User: The target is an HTH araC/xylS-type domain-containing protein: MKEKRVSALNAEIAEKRRLMRAAYGKACISPTELAAEVGYSPHARFGDMWAQRNGIPPVQLGPRKRVYEIDLVAKAIVQARGMC

The starting antibody Fv is: VH: EVQLQQSGPELVQPGASVKISCKTSGYTNTGYAIHWVKQSHGKSLEWIGGIVLSTGVVSYKQSFKDKATLTVDKSSSTAYMELNSLTSEDSAVYYCATDENDYWGQGTLVTVSA VL: DILLTQSPAILSVSPGERVSFSCRASQSVDDMLHWFQQRINGSPRLLIEYANTLASGIPSRFSGSGSGTDFTLTINSVESEDIADYYCQQLDPISTTFGSGTKLEIK

Computed backbone of the complex, before any changes:
Amino acid sequence: MKEKRVSALNAEIAEKRRLMRAAYGKACISPTELAAEVGYSPHARFGDMWAQRNGIPPVQLGPRKRVYEIDLVAKAIVQARGMC
Amino acid sequence: EVQLQQSGPELVQPGASVKISCKTSGYTNTGYAIHWVKQSHGKSLEWIGGIVLSTGVVSYKQSFKDKATLTVDKSSSTAYMELNSLTSEDSAVYYCATDENDYWGQGTLVTVSA
Amino acid sequence: DILLTQSPAILSVSPGERVSFSCRASQSVDDMLHWFQQRINGSPRLLIEYANTLASGIPSRFSGSGSGTDFTLTINSVESEDIADYYCQQLDPISTTFGSGTKLEIK
């Protein structure tokens, strides 16, 4: 019942994580890369806004440099599909 | 410190294609994007599309989707825009810019004439 | 697409005067609006980002205000080097557009 649906969701998340890590060749992506990944025009502000809306905290690398963990982004992308 | 150097002016015949380059320097992170903008003589600016340098993922304004093709060569940090099936309406200066629009290339004049 | 209407098309002022440029959006763009300067034969130059933030290296005589649909760029004391065209740009996740521009002339 509900357990089968959760297992299928977890498998989708694992596959999305695998695909994204392979595509980018790294564990974190920029706000600009995130914007493009979710179908927005590639501006950093849109990646930041999407991450904030989905509760994904940035990893701060400097005053104006931040990245987002692929594993969190991939999970959020798959979960957003399921909400519709 | 960031510089965008575009290829030189082009004089082409109707129906031809042209490929414009935008070489980036001082831009050490491949996570950034390059945007392309058209400016017809004495007119405002039109956004054409953008490309992510690290992945080559593109976004196009709908009206340019069948006119322009954006690509990137990651090894040379160079973005390209190809314009196909040129007409006089494509005569313009074309700019590349960084994803925050804070650095712009010098522009490439494309003139389409019989 | 979001339409940006800039008015007037031409502003003529004397050196030292205060001048304001208007940009009006057909729907709310929140603070997602940039202002650019373009001198003759030059590339666009970012002046103001996100409605009111002065871009790096831009003189403090430039300022921006507004949100939603009505935006203003102001030069508090015009200098001869400010002769240029001025454009607003809105950013939207799907499409990005520019205003029609306002030409600044010095009498």
């Amino acid at each position: 019942m509900k357990e089968k649906r959760v297992s299928a969701l977890n498998a989708e998340i694992a596959e999305k994580r695998r695909l994204m890590r392979a595509a980018y060749g790294k564990a974190c992506i920029s706000p600009t890369e995130l914007a493009a990944e979710v179908g927005y025009s590639p501006h950093a502000r849109f990646g930041d806004m999407w991450a904030q809306r989905n509760g994904i905290p940035p990893v701060q690398l400097g005053p104006r440099k931040r990245v987002y963990e692929i594993d969190l982004v991939a999970k959020a992308i798959v979960q957003a599909r399921g909400m519709c | 410190e960031v510089q965008l150097q575009q290829s030189g002016p082009e004089l082409v015949q109707p129906g031809a294609s042209v490929k414009i380059s935008c070489k980036t320097s001082g831009y050490t992170n491949t996570g950034y994007a390059i945007h392309w903008v058209k400016q017809s003589h004495g007119k405002s600016l039109e956004w054409i599309g953008g490309i992510v340098l690290s992945t080559g993922v593109v976004s196009y304004k709908q009206s340019f989707k069948d006119k322009a093709t954006l690509t990137v060569d990651k090894s040379s940090s160079t973005a390209y825009m190809e314009l196909n099936s040129l007409t006089s309406e494509d005569s313009a200066v074309y700019y590349c810019a960084t994803d925050e629009n804070d650095y712009w290339g010098q522009g490439t004049l494309v003139t389409v004439s019989a | 697409d979001i339409l940006l209407t800039q008015s007037p098309a031409i502003l003529s002022v004397s050196p030292g005067e205060r001048v304001s440029f208007s940009c009006r959006a057909s729907q709310s763009v929140d603070d997602m609006l940039h202002w650019f300067q373009q001198r003759i034969n030059g590339s666009p130059r970012l002046l103001i980002e996100y409605a009111n933030t002065l871009a790096s290296g831009i003189p403090s005589r430039f300022s921006g205000s507004g949100s939603g649909t009505d935006f203003t760029l102001t030069i508090n004391s015009v200098e001869s080097e400010d002769i240029a065209d001025y454009y607003c740009q809105q950013l939207d996740p799907i499409s990005t557009t520019f205003g029609s521009g306002t030409k600044l002339e010095i009498k």

Model: All structures and binding changes here are a computational model's predictions, not observations.

User: Numbering runs sequentially along each chain, with H: for heavy, L: for light and no prefix for the target. The first round is H:G31Y/H:H35T/H:D99N. The H:G31 backbone hydrogen-bonds to S30, H:H35 bonds to the P42 backbone and rests against P42 and H43, and H:D99 bonds to T32 and H43. Does this variant hold onto the target as well as before?

Model: No, it is predicted to hold on less well, so the start remains the incumbent. H:N99 keeps its hydrogen bonds, but H:Y31 loses S30 and H:T35 merely touches P42. These losses probably outweigh new contacts nearby, though no single edit can be blamed.

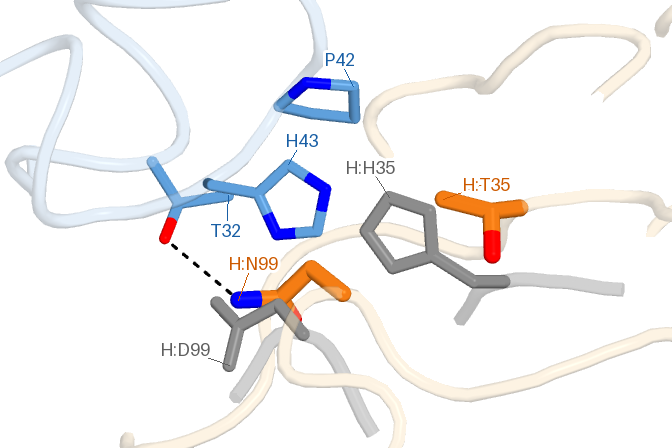
H:D99N and H:H35T near T32, P42 and H43, with old side chains gray, new ones orange and target residues blue. In every panel, a dashed line is a polar contact in that particular model; only those that persist from model to model count as bonds in the text.

User: Would H:V57T/L:I94F bind less well than the incumbent? H:V57 grazes A36, and L:I94 has no lasting contact.

Model: No, it is predicted to bind better and becomes the incumbent. H:T57 still only grazes A36, while L:F94 in CDR-L3 meets Y40. That pairing of aromatic rings is the likelier source of the gain, though the edits are not tested separately.

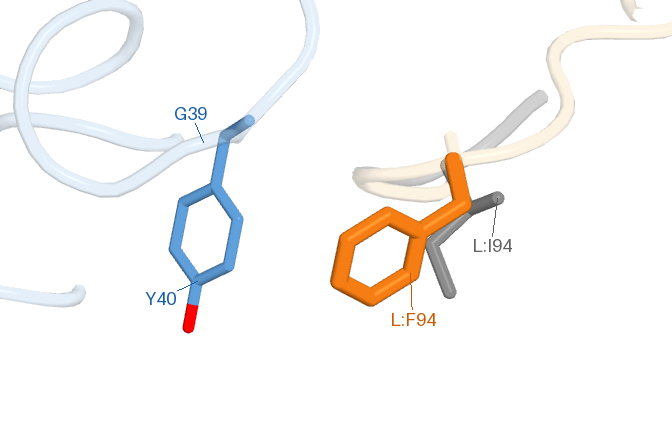
L:I94F beside G39 and Y40.

User: If H:G31Q/H:A33Y is made in CDR-H1, does binding suffer? H:G31 bonds to S30, and H:A33 lies against P42.

Model: Yes, predicted binding suffers badly. The model finds no reliable placement for the antibody, so contacts cannot explain the loss. Tyrosine may simply be too large for the alanine's space.

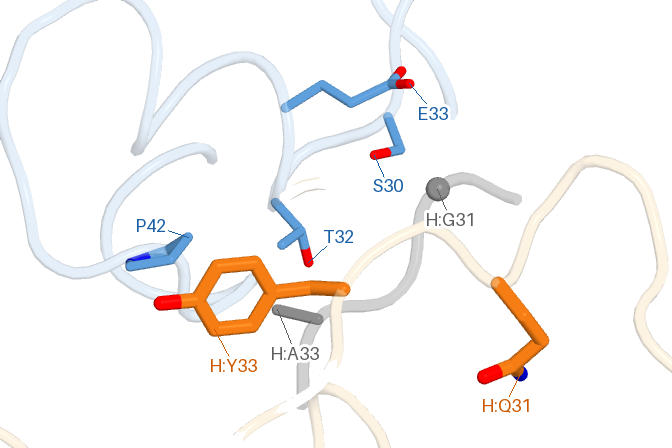
H:A33Y and H:G31Q with S30, T32, E33 and P42.

User: H:A33N/H:I51F replaces that same alanine and an isoleucine that brushes P42. Does it hold on as well?

Model: No, its predicted hold is far weaker, and its bound arrangement is uncertain. A larger, polar asparagine may suit the proline ring poorly, but H:F51 could also contribute.

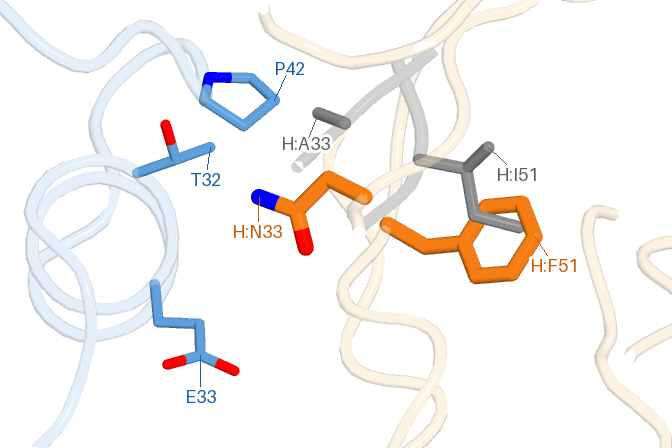
H:A33N and H:I51F with T32, E33 and P42.

User: H:G50 in CDR-H2 only just reaches P42. Would H:G50M bind less well than the incumbent?

Model: Yes, far less well in the prediction. No trustworthy complex emerges, but this lone edit suggests that a long side chain cannot fit where glycine has none.

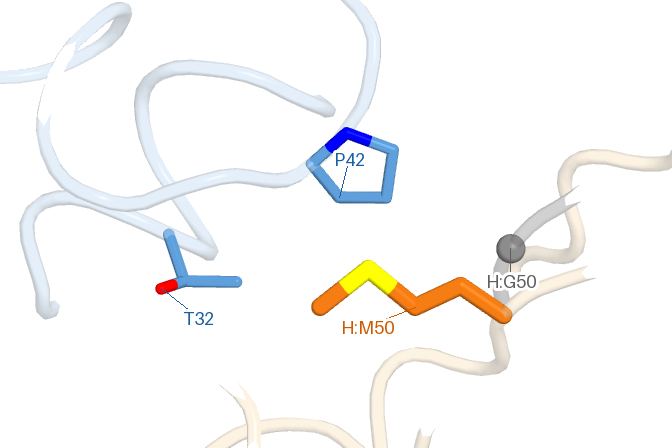
H:G50M near T32 and P42.

User: Does binding suffer if that glycine beside P42 takes a shorter, polar side chain, as in H:G50N?

Model: Yes, computed binding again falls sharply. H:N50 contacts P42, but H:H35 loses its hydrogen bond to the P42 backbone. Together with the methionine result, this suggests that glycine leaves room for the proline to seat properly.

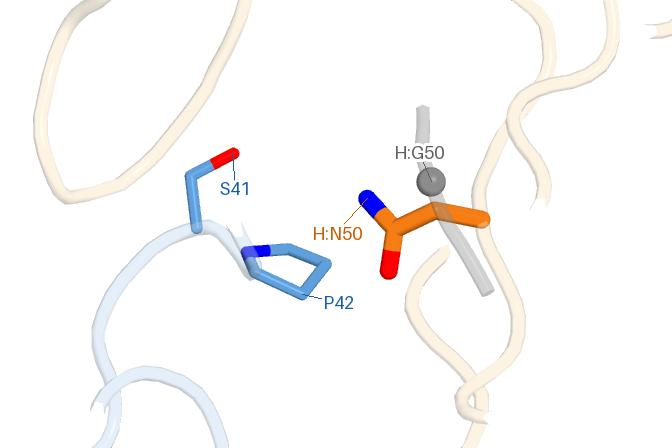
H:G50N beside S41 and P42.

User: L:Y50 in CDR-L2 lies against R45. Does L:Y50V hold on as well as before?

Model: No, it is modelled to hold on less well. Valine still touches R45, but a small hydrocarbon probably offers arginine less than an aromatic ring, whose face can attract a positive charge.

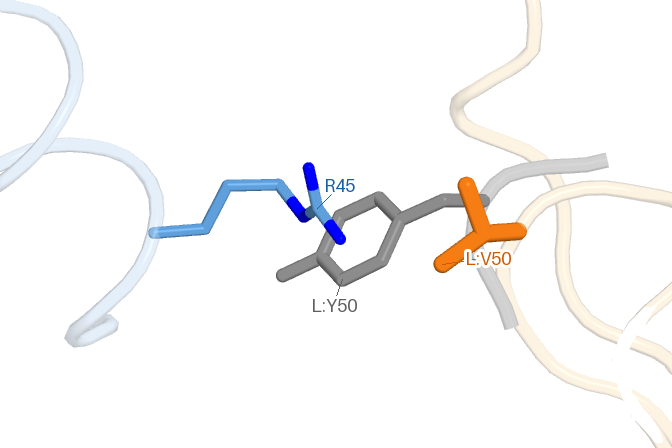
L:Y50V next to R45.

User: H:D99 in CDR-H3 touches and hydrogen-bonds to T32, and its backbone bonds to H43. Would H:D99S bind less well?

Model: No, it is expected to bind about as well, and the incumbent stays. Serine gives up T32 but keeps the backbone bond to H43, so the aspartate's contact with T32 seems to add little overall.

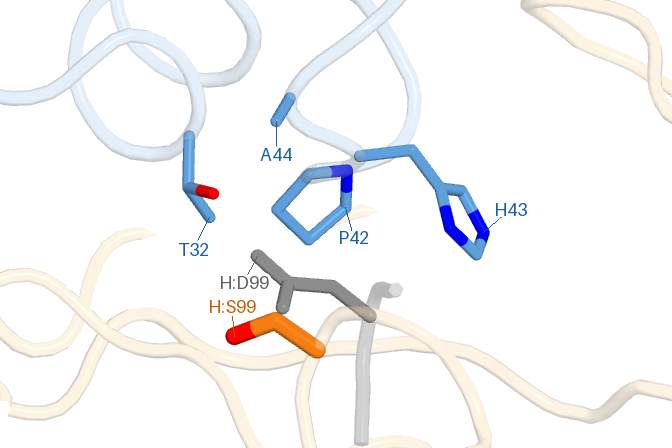
H:D99S with T32, P42, H43 and A44.

User: Does binding suffer with H:S59F/H:D99R/L:Y50M? H:S59 skims S41 and P42, H:D99 bonds to T32 and H43, and L:Y50 meets R45.

Model: Yes, predicted binding suffers greatly, and there is no dependable structure to interpret. Phenylalanine and arginine may crowd the region around P42, while methionine removes the ring beside R45, but their effects cannot be separated.

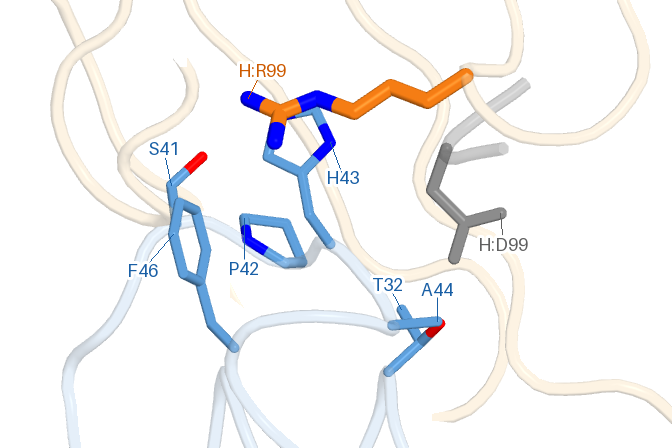
H:D99R, with the variant overlaid on the earlier design's pose, near T32, P42, H43 and F46.

User: H:H35Y/H:D99S/L:Y50Q changes the histidine at P42 and H43, the aspartate at T32 and H43, and the tyrosine at R45. Does it hold on as well?

Model: No, its computed hold is much weaker. H:S99 bonds to the P42 backbone and L:Q50 to R45, but H:Y35 only touches P42, losing the histidine's hydrogen bond and its contact with H43. Since H:D99S alone is neutral, the other edits are the likelier causes.

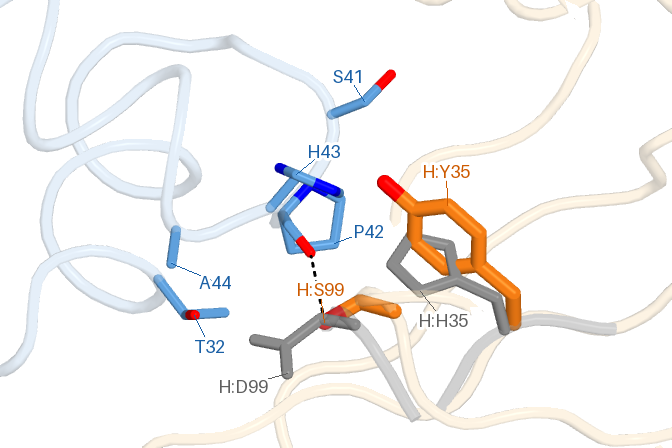
H:D99S and H:H35Y with T32, S41, P42, H43 and A44.

User: H:N29 in CDR-H1 makes only glancing contact with K65. Would H:N29D bind less well than the incumbent?

Model: No, it is predicted to bind better, and the edit is carried forward. H:D29 forms a salt bridge with K65. Aspartate is about the size of asparagine, so it probably adds attraction to the lysine without needing more room.

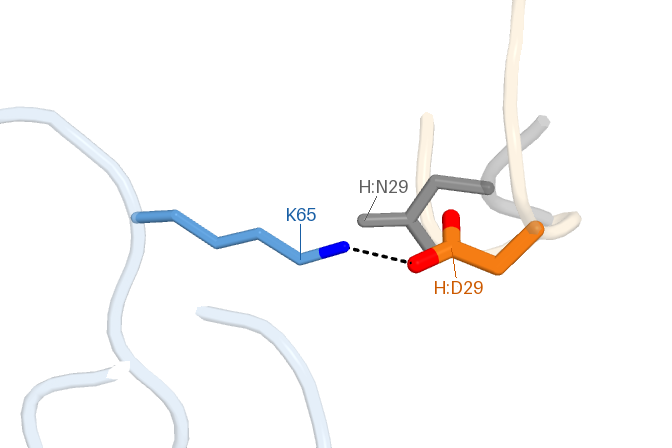
H:N29D next to K65.

User: If H:A33Y/H:G50Q/H:S59R is made, does binding suffer? H:A33 rests on P42, H:G50 brushes it, and H:S59 skims S41 and P42.

Model: Yes, predicted binding drops steeply, and the model cannot settle on a complex. Every edit adds bulk around the same proline, so crowding is plausible, as with the earlier replacements of H:G50.

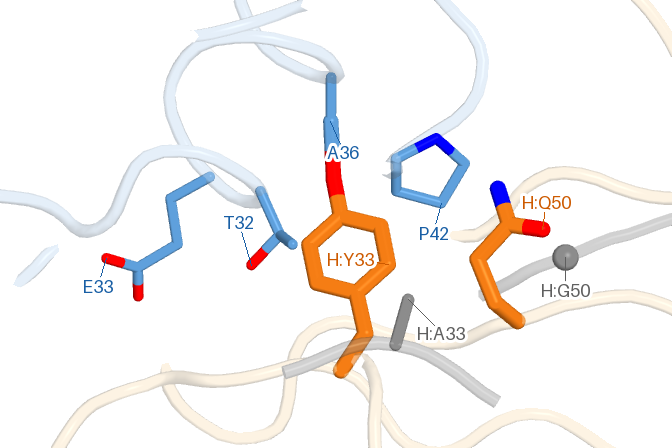
H:A33Y and H:G50Q with T32, E33, A36 and P42.

User: L:T96 in CDR-L3 has no consistent target contact. Does L:T96F hold on as well as before?

Model: Yes, about as well by prediction, so the incumbent is unchanged. The ring reaches S41, H43 and F46, and L:P93 gains a backbone hydrogen bond to S41, but H:H35 loses contact with H43. The gains and the loss may cancel.

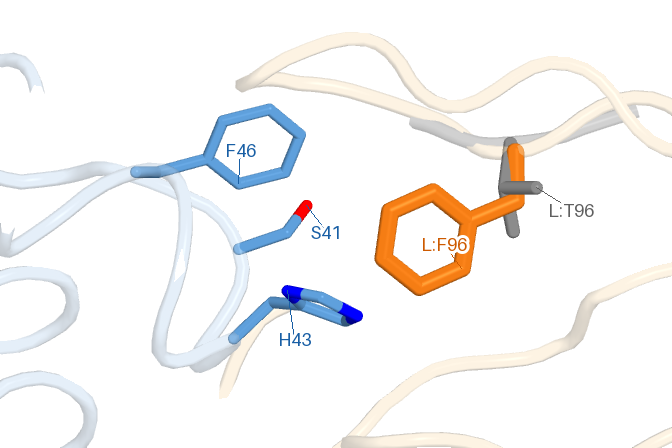
L:T96F with S41, H43 and F46.

User: Would H:A33I, a hydrophobic replacement for the alanine against P42, bind less well?

Model: Yes, the model predicts much weaker binding. Isoleucine touches T32 and P42, and H:T55 reaches A23, but H:H35 parts from H43, H:V52 from P42 and H:T57 from A36. Even nonpolar bulk here seems to displace neighbouring contacts, consistent with every other variant that enlarges H:A33.

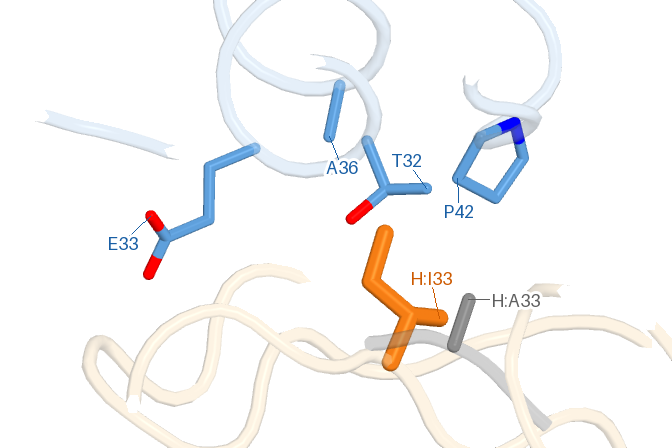
H:A33I with T32, E33, A36 and P42.

User: Does binding suffer with L:L91R/L:P93D? L:L91 sits against H43 and F46, while L:P93 touches Y40 and F46 and shares a backbone hydrogen bond with S41.

Model: Yes, modelled binding suffers severely. Both positions lose F46 while keeping their other partners, and L:M32 picks up M49. Charged side chains probably cover this aromatic patch poorly, though either edit could dominate the loss.

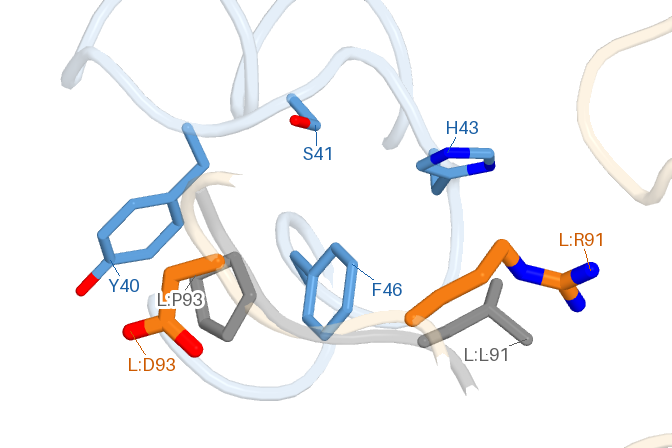
L:P93D and L:L91R with Y40, S41, H43 and F46.

User: L:E49Q/L:Y50E changes a framework residue with no stable contact and the tyrosine against R45. Does it hold on as well?

Model: Yes, its predicted hold is about the same, and the incumbent stays. L:Q49 remains out of contact, while L:E50 forms a salt bridge with R45. Charge pairing may substitute for the ring in a way that valine cannot.

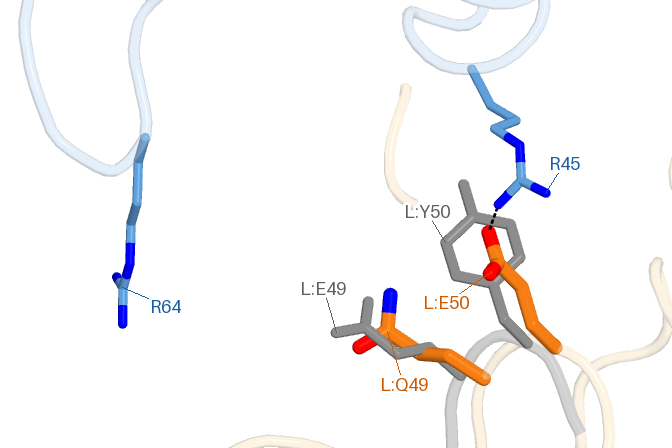
L:Y50E and L:E49Q with R45 and R64.

User: Would H:G31S/H:T55V/L:D92S bind less well than the incumbent? H:G31 bonds to S30, H:T55 touches Y24, and L:D92 grazes S41 and F46.

Model: No, it is predicted to bind better and becomes the incumbent. H:S31 keeps the backbone bond to S30 and adds hydrogen bonds to K26 and E33. H:V55 covers A23 as well as Y24, while L:S92 stays peripheral. A small hydroxyl group at H:31 and a more hydrophobic surface at H:55 could both help, but neither is isolated.

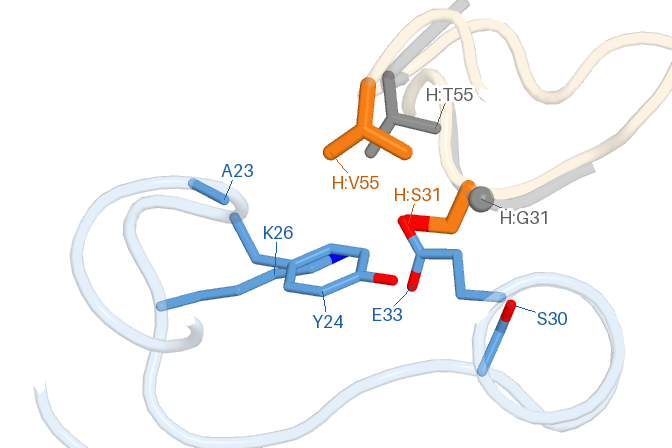
H:G31S and H:T55V with A23, Y24, K26, S30 and E33.

User: Which design is best overall?

Model: The one carrying H:N29D/H:G31S/H:T55V/H:V57T/L:D92S/L:I94F, which is predicted to bind far better than the start, with a confidently modelled interface: VH: EVQLQQSGPELVQPGASVKISCKTSGYTDTSYAIHWVKQSHGKSLEWIGGIVLSVGTVSYKQSFKDKATLTVDKSSSTAYMELNSLTSEDSAVYYCATDENDYWGQGTLVTVSA VL: DILLTQSPAILSVSPGERVSFSCRASQSVDDMLHWFQQRINGSPRLLIEYANTLASGIPSRFSGSGSGTDFTLTINSVESEDIADYYCQQLSPFSTTFGSGTKLEIK

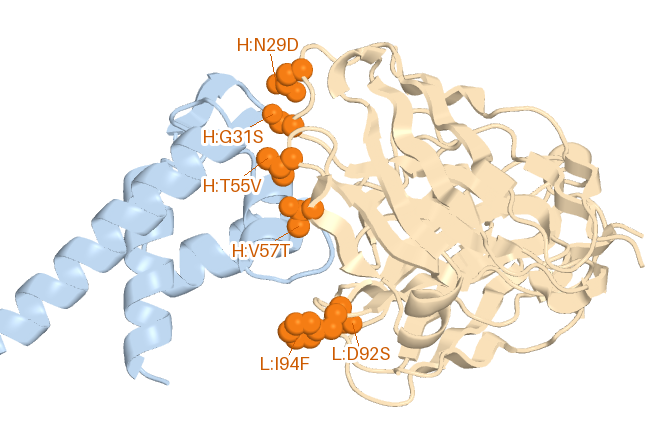
The whole final complex, with the target pale blue, the binder pale orange and side chains that differ from the start as orange spheres.

User: What does this target want from a binder?

Model: The predictions favor a close fit around P42, with alanine at H:33, glycine at H:50 and histidine at H:35 to bond to the proline's backbone. They also favor nonpolar cover for Y40 and F46, supplied by L:M32, L:L91, L:P93 and L:F94. R45 pairs with L:D31 and appears to suit tyrosine at L:50, or glutamate when L:E49Q accompanies it. H:99 accepts aspartate or serine, both of which keep the backbone bond to H43.

The predicted gains lie around this core: an acid at H:29 facing K65 and, less certainly because they come with other edits, serine at H:31, valine at H:55 and an aromatic ring at L:94. The predictions argue against larger side chains at H:33 or H:50 and against valine at L:50. On the evidence of combined edits, they also disfavor bulk at H:31, replacing H:H35 and placing charges against F46.